# Swaps in a nanobody against a DUF1488 family protein from Rhodospirillales

What does the binder cover? It sits on a patch of the target where greasy helix residues lie beside a more polar strand and loop, with both acidic and basic side chains nearby. The target is a DUF1488 family protein from Rhodospirillales, and the sequence shown may be one domain of it. The binder is a nanobody, a single antibody domain that reaches its target mostly through three loops, CDR1, CDR2 and CDR3. Every structure and every binding effect described here is a model's prediction, not a laboratory result.

Target sequence: MSLQFLGETGVYLPQKDAIRITALTVGAHIGCLATRSALSAIGCSRDDPPRKLVDRFEQNRLLFEIAAMIKYRRSTNPNVSMLLISDEDLKTLEPTPRETTATLPASGAAPRKARRRPAHLR

Starting nanobody: QVQLQESGGGLVQAGGSLRLSCAASERLSRNVFMGWFRQGPGKEREFAAAIYLRDGSTYYADSVKGRFTISRDNDKNTVYLQMNSLKPDDTAVYYCAALRVVRDSPSGIYSTDNYWGQGTQVTVSS

Co-folded model of the target and the binder:
Amino acid sequence: MSLQFLGETGVYLPQKDAIRITALTVGAHIGCLATRSALSAIGCSRDDPPRKLVDRFEQNRLLFEIAAMIKYRRSTNPNVSMLLISDEDLKTLEPTPRETTATLPASGAAPRKARRRPAHLR
Amino acid sequence: QVQLQESGGGLVQAGGSLRLSCAASERLSRNVFMGWFRQGPGKEREFAAAIYLRDGSTYYADSVKGRFTISRDNDKNTVYLQMNSLKPDDTAVYYCAALRVVRDSPSGIYSTDNYWGQGTQVTVSS
């Protein structure tokens, strides 16, 4: 089971205090919402205006797409139409203690290429 | 530090097959999402296929599902993309990527460490 993200810019939803993007799976649209807790986990402040929330989300879009793909794959509900991505979902992506001892050195090879253009291809 | 090296690109007629390889210079942690993005002429880079090294689950763009298969050889730190039933629209530079989720310890802020290969050209003639 896989999600295909459309690449559209995330939309801030004031009533949900979240940023939404849309993904497709076999003939269906799924809303993927980065909740306030997830936005805080990537460094957003509660006082940030919507434009700044969207900018921060877009800078971390690959993180959210990964979290959504994995959460969707593990879902037992075939009729899911909306995925909420919280800070707890991001926490599940951290290395475990075993993975930390087997992990390559962090950040030493950060890409030097200019920021990539495609939102869904970052 | 981590270097990704792609191979296996080339010219092929429509309907043909190619197999891409991406070798990592060292063993990757299991919290890595590894796979391929592609960029066609005049187009944005787009996701094609990936495997999550923690559990081996696979993910495909709808445009390639059923035609492309991603696999891995953990002993060689290598992922493979078997591309079948190639179409002219599959013409692109294919980039291997490894996306590791990290948490900055002082701040608690999450991000990804992104490693990219140099790209390998795939050209599908009609």

Residues are counted straight along each chain, not by an antibody numbering scheme.

How does the starting nanobody hold on? In the model, its Phe33, Leu99, Val101 and Ile109 meet a greasy area that includes the target's Ile42, Leu62, Leu63, Ile66 and Met69. Its Tyr59 lies against the target's Ile70 and Arg73. Around this core, the binder's Arg54 and Arg103 form salt bridges with the target's Glu99 and Glu94, and its Tyr110 pairs backbone to backbone with the target's Ala41. This design is the first baseline; each mutant is compared with the best design so far.

## G108L

What happens when Gly108, in CDR3 next to the contact residues Ile109 and Tyr110, becomes leucine? The swap is predicted to be very harmful, and the baseline stays. Gly108 only grazes the target's Ala41, yet with leucine the model no longer finds a binding arrangement it trusts. Perhaps the loop has no room for a bulkier side chain here.

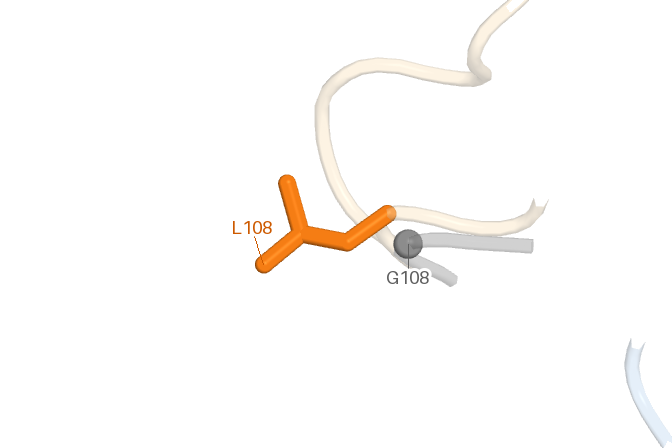
Close-up of G108L, with the old side chain in gray and the new one in orange; no target residue, which would be blue, is close enough to be drawn. The close-ups each come from a single predicted structure, whose polar contacts are dashed; the text counts only contacts that most of the models share.

## R30V/F33L/D55N

Can two CDR1 residues and one CDR2 residue change together, with Arg30 becoming valine, Phe33 leucine and Asp55 asparagine? This mutant is predicted to be very harmful, so the baseline is kept. Arg30 lies against the target's Glu99, and Phe33 against its Ile66 and Met69, while Asp55 has no steady contact. The model loses confidence in how the mutant docks. The swaps remove two charges and an aromatic ring, but which loss matters cannot be told from the trio.

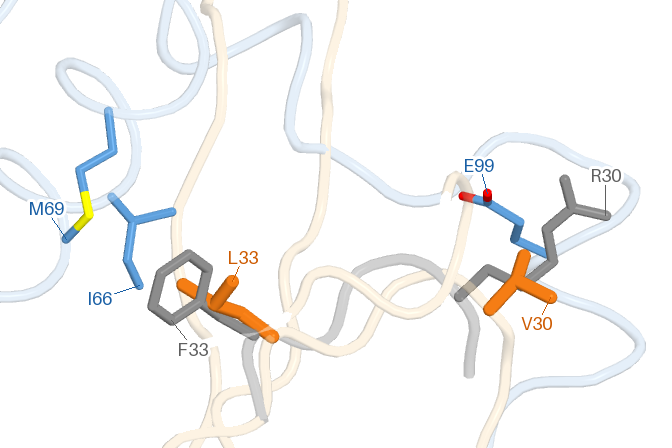
Close-up of R30V and F33L, laid onto the earlier design's pose, with the target's Ile66, Met69 and Glu99.

## F33H

What if Phe33 alone changes, to histidine? The single swap is predicted to be very harmful, and the baseline does not move. Phe33 rests on the target's Ile66 and Met69, and with histidine no dependable docking is predicted. Histidine is also a ring, but a more polar one, which probably suits these greasy neighbors less well.

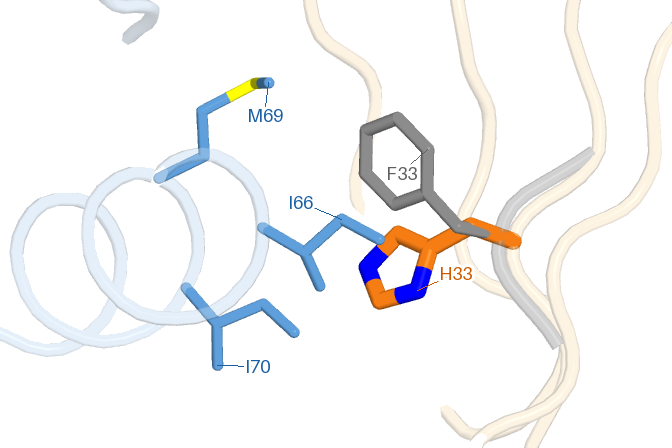
Close-up of F33H, laid onto the earlier design's pose, with the target's Ile66, Met69 and Ile70.

## L28V/Y110H/N114F

How does the nanobody take a CDR1 swap, Leu28 to valine, joined by two in CDR3, Tyr110 to histidine and Asn114 to phenylalanine? Together they are predicted to be very harmful, and the baseline remains. Tyr110 is the busiest of the three: it pairs with the backbone of the target's Ala41, touches Leu90 and hydrogen-bonds to Glu94. Leu28 has no steady contact, and Asn114 only brushes the target's Leu62. The mutant has no docking the model trusts, and the blame cannot be divided among the swaps.

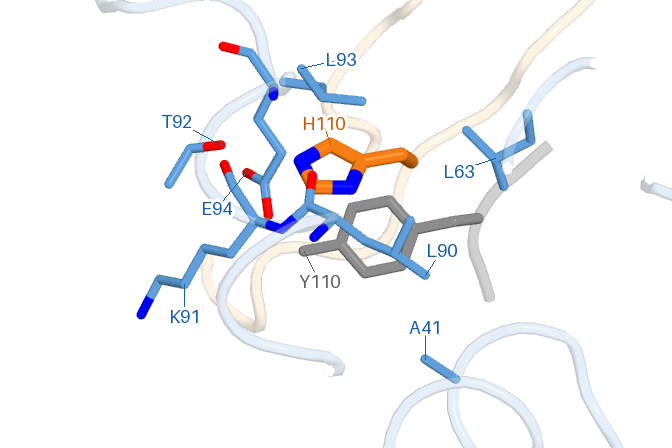
Close-up of Y110H, laid onto the earlier design's pose, with target residues including Ala41, Leu90 and Glu94.

## S29W

Does it matter if Ser29, at the rim in CDR1, becomes tryptophan? The swap is predicted to be very helpful, and this mutant becomes the new baseline. The contacts do not explain why. Ser29 skims the target's Glu99, and Trp29 does little more with Thr101. The binder also shifts, and its Phe37 and Arg103 lose their contacts with the target's Leu62 and Glu94, including a salt bridge.

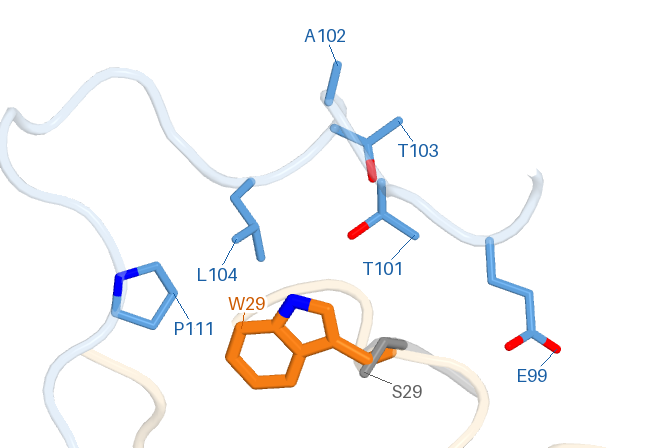
Close-up of S29W, with target residues including Glu99, Thr101 and Leu104.

## Y110I

With Trp29 in place, can Tyr110 in CDR3 give way to isoleucine? The swap is predicted to be harmless, leaving binding about the same, so the baseline keeps its tyrosine. Ile110 gives up the hydrogen bond to the target's Glu94 but keeps the backbone pairing with Ala41, and it now leans on Pro95. As the pose shifts, the binder's Arg100 and Ser111 gain hydrogen bonds to the target's Thr96 and Arg98. These may offset what the tyrosine gave.

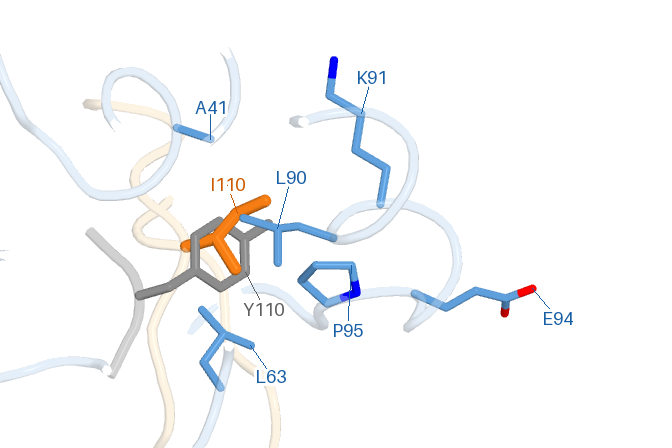
Close-up of Y110I, with target residues including Ala41, Leu90, Glu94 and Pro95.

## D113A

Is the acid at Asp113, late in CDR3, needed? Changing it to alanine is predicted to be very harmful, and the baseline holds. Neither residue has a steady contact of its own in this comparison. However, the pose shifts, and the binder's Asp55 loses its salt bridge with the target's Arg74. Removing a negative charge near a target surface that carries several arginines may be part of the cost.

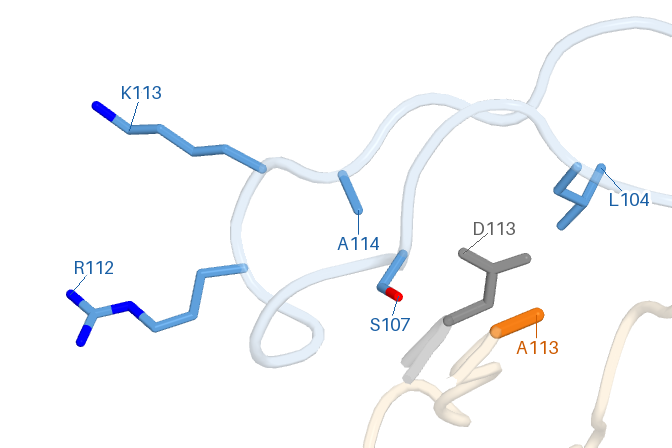
Close-up of D113A, with target residues including Leu104, Arg112 and Lys113.

## W29S/Y52R/T112S

What if Trp29 returns to serine while Tyr52 in CDR2 becomes arginine and Thr112 in CDR3 becomes serine? The combination is predicted to be harmless overall, about level with the baseline, which stays. Arg52 makes only light contact with the target's Ile70 and Thr92, where Tyr52 sat firmly on Ile70. Ser112 still touches the target's Leu63 and adds hydrogen bonds to Asn60. The Asp55 salt bridge with the target's Arg74 is lost here too, so that loss alone need not ruin a design. Gains may balance losses, but the trio cannot show which swap does what.

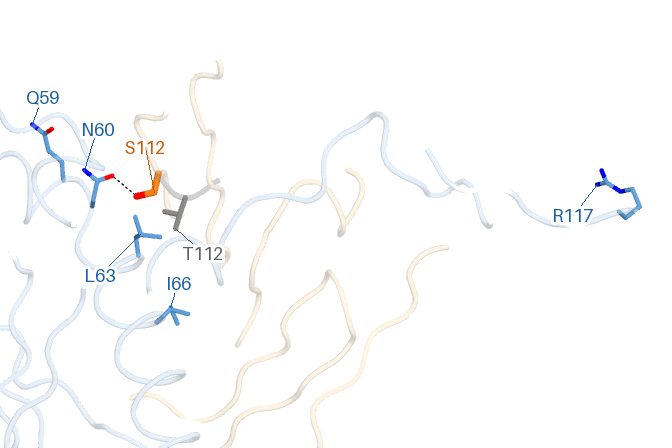
Close-up of T112S, with target residues including Asn60, Leu63 and Ile66.

## R100K/Y110L/Y115W

Can three CDR3 positions change at once, with Arg100 becoming lysine, Tyr110 leucine and Tyr115 tryptophan? This mutant is predicted to be very harmful, and the baseline is unchanged. Leu110 keeps the backbone pairing with the target's Ala41 and still touches Leu90 and Glu94, though its hydrogen bond to Glu94 is gone. Lys100 loses a slight contact with the target's Pro95, and residue 115 has no steady contact either way. The binder's Arg103 even gains a salt bridge with the target's Glu94. These contacts do not account for so large a drop.

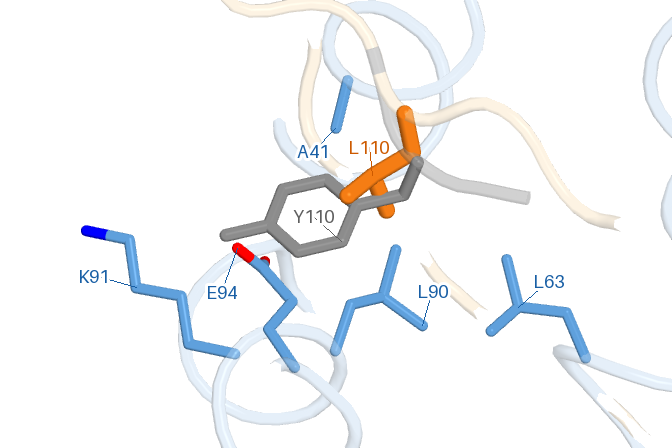
Close-up of Y110L, with target residues including Ala41, Leu90 and Glu94.

## Y52W

Would a larger aromatic residue at Tyr52 in CDR2 change anything? Tryptophan here is predicted to be helpful, and the mutant becomes the new baseline. Tyr52 rests on the target's Ile70; Trp52 keeps that contact and adds Leu93. Its broader greasy surface probably suits this pair. Elsewhere, the binder's Lys65 gains contact with the target's Met1, while Arg45 loses Pro118.

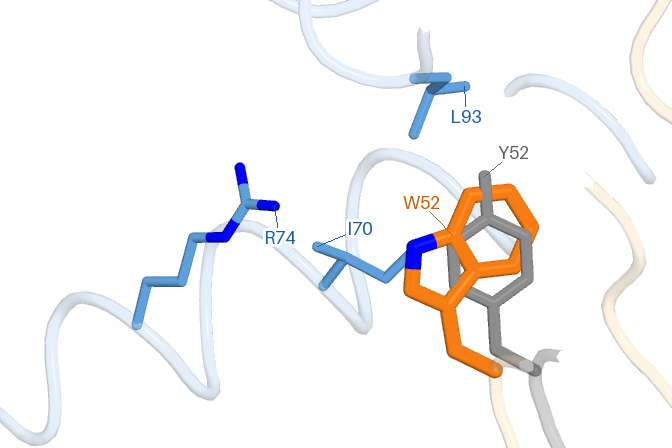
Close-up of Y52W, with the target's Ile70, Arg74 and Leu93.

## V101I

What does one more carbon do at Val101, in the middle of CDR3? The swap to isoleucine is predicted to be harmless, with no clear change, and the baseline keeps valine. Ile101 still fills the space by the target's Leu63 and Leu93 and reaches Ile66. In exchange, it loses touch with Pro95 and the backbone pairing with Thr96. The extra greasy contact may roughly pay for those losses.

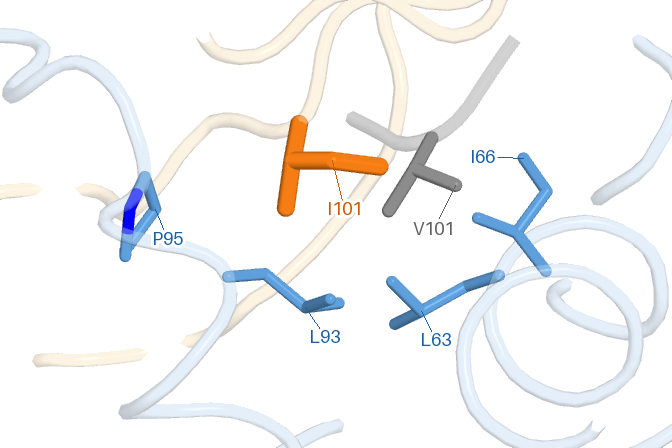
Close-up of V101I, with the target's Leu63, Ile66, Leu93 and Pro95.

## L99F/R103K/Y110I

How do three CDR3 swaps fare together: Leu99 to phenylalanine, Arg103 to lysine and Tyr110 to isoleucine? They are predicted to be helpful, and all three are carried into the new baseline. Phe99 covers the same target residues as before, Leu62 and Ile66. Lys103 keeps its place by Pro95 and its backbone pairing with Thr96 and Arg98. Ile110 holds the pairing with the target's Ala41 and trades other neighbors for Leu63 and Pro95, while the binder's Ser111 gains a hydrogen bond to Arg98. Y110I alone was neutral in an earlier baseline, but the gain here still cannot be assigned to any one swap.

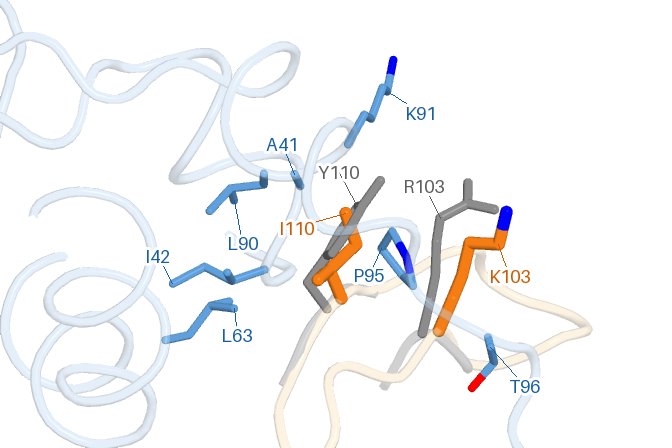
Close-up of R103K and Y110I, with target residues including Ala41, Leu63, Pro95 and Thr96.

## W52D/V102Y/D113V

What if Trp52 becomes aspartate, Val102 tyrosine and Asp113 valine? The mutant is predicted to be very harmful, so the baseline stands. Trp52 covers the target's Ile70 and Leu93, Asp113 now forms a salt bridge with Arg98, and Val102 makes only light contact. With all three changed, the model cannot settle on a docking. Placing a charge against greasy residues and removing another from beside an arginine both look unfavorable, though their shares are unknown.

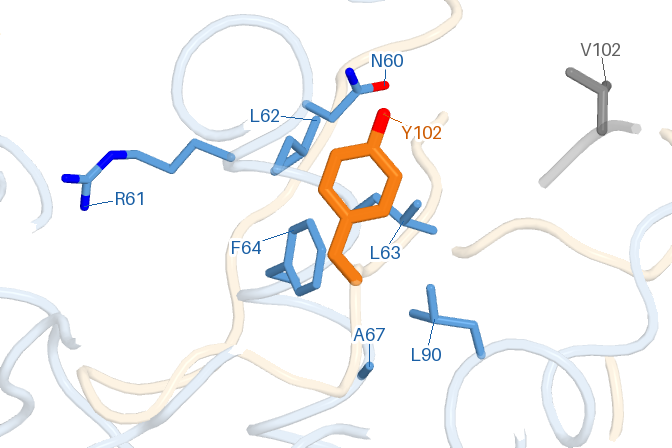
Close-up of V102Y, laid onto the earlier design's pose, with target residues including Asn60, Leu63 and Leu90.

## P106D

Does Pro106, in a part of CDR3 without steady target contact, tolerate an acid? Aspartate is predicted to be harmless, about equal to the baseline, which is retained. Asp106 has no steady contact either, so the swap probably changes little that the target can feel.

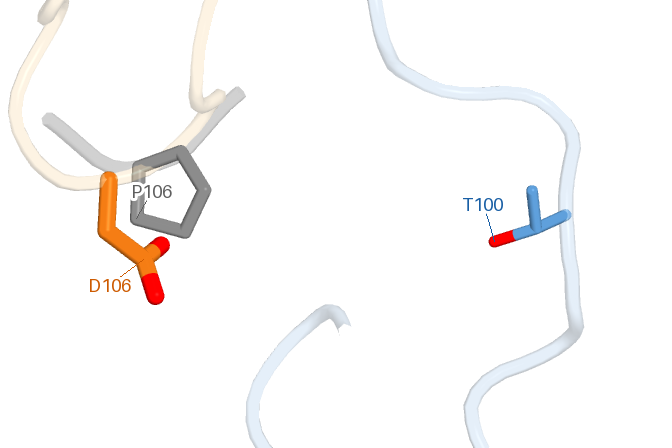
Close-up of P106D, with the target's Thr100.

## F33L/V101T/T112N

Can the greasy contacts be trimmed at Phe33, Val101 and Thr112, using leucine, threonine and asparagine? This mutant is predicted to be very harmful, and the baseline is not replaced. Phe33 touches the target's Ile66 and Met69, Val101 touches Leu63, Leu93 and Pro95, and Thr112 touches Leu63. No trustworthy docking survives the three swaps. Lower greasiness at Val101 and Thr112 may contribute, but the trio does not separate the effects.

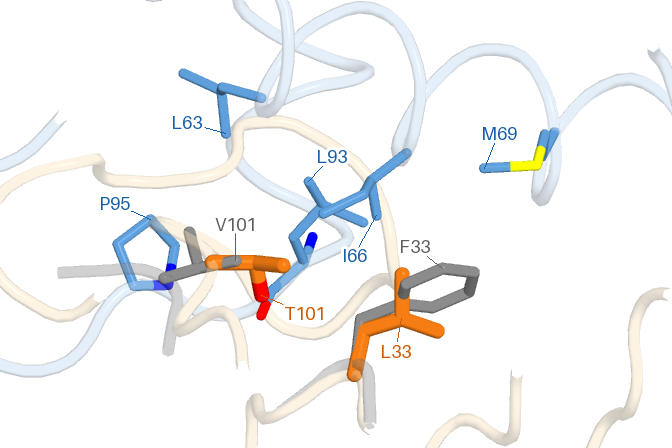
Close-up of F33L and V101T, laid onto the earlier design's pose, with the target's Leu63, Ile66, Met69, Leu93 and Pro95.

## The best design

Which design finishes best? It is the baseline carrying S29W, Y52W, L99F, R103K and Y110I, predicted to bind far better than the start.

Final nanobody: QVQLQESGGGLVQAGGSLRLSCAASERLWRNVFMGWFRQGPGKEREFAAAIWLRDGSTYYADSVKGRFTISRDNDKNTVYLQMNSLKPDDTAVYYCAAFRVVKDSPSGIISTDNYWGQGTQVTVSS

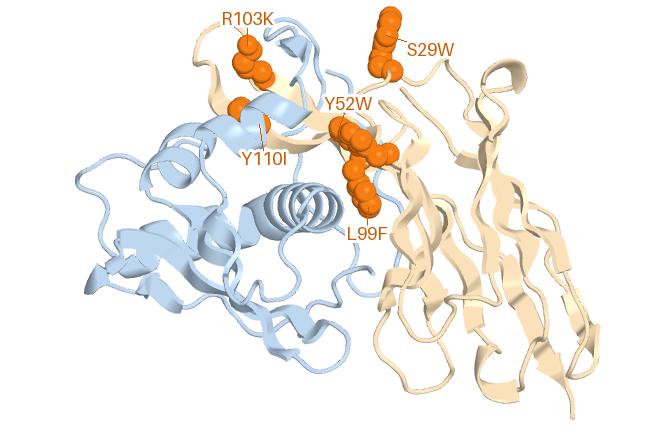
The whole final complex, with the target in pale blue, the binder in pale orange and the side chains that differ from the start as orange spheres.

## What this target wants from a binder

Where should a designer spend effort? The predictions favor a greasy center. Phe33 should stay against the target's Ile66 and Met69: histidine alone is very harmful there, and leucine appears only in failing combinations. Position 52 favors a broad aromatic side chain over the target's Ile70 and Leu93. Tryptophan is the clear gain; aspartate fails in company, and arginine is tolerated only within a mixed set.

What about CDR3? Position 101 accepts valine or isoleucine beside the target's Leu63 and Leu93, while threonine is in doubt. Phenylalanine at 99 and lysine at 103 fit within a helpful trio, but neither is proven alone. At 110, isoleucine can replace tyrosine, so the hydrogen bond to the target's Glu94 seems dispensable; histidine and leucine occur only in harmful combinations. Gly108 should stay small, and Asp113 should stay acidic, with the target's Arg98 as its partner in the final model.

And the rim? Trp29 brings a large predicted gain that its contacts do not explain, and a mixed mutant without it stays level, so its value may depend on its surroundings. Position 106 looks free to vary. The main things to avoid are polar or charged swaps facing the greasy helices, bulk at Gly108 and loss of the acid at 113.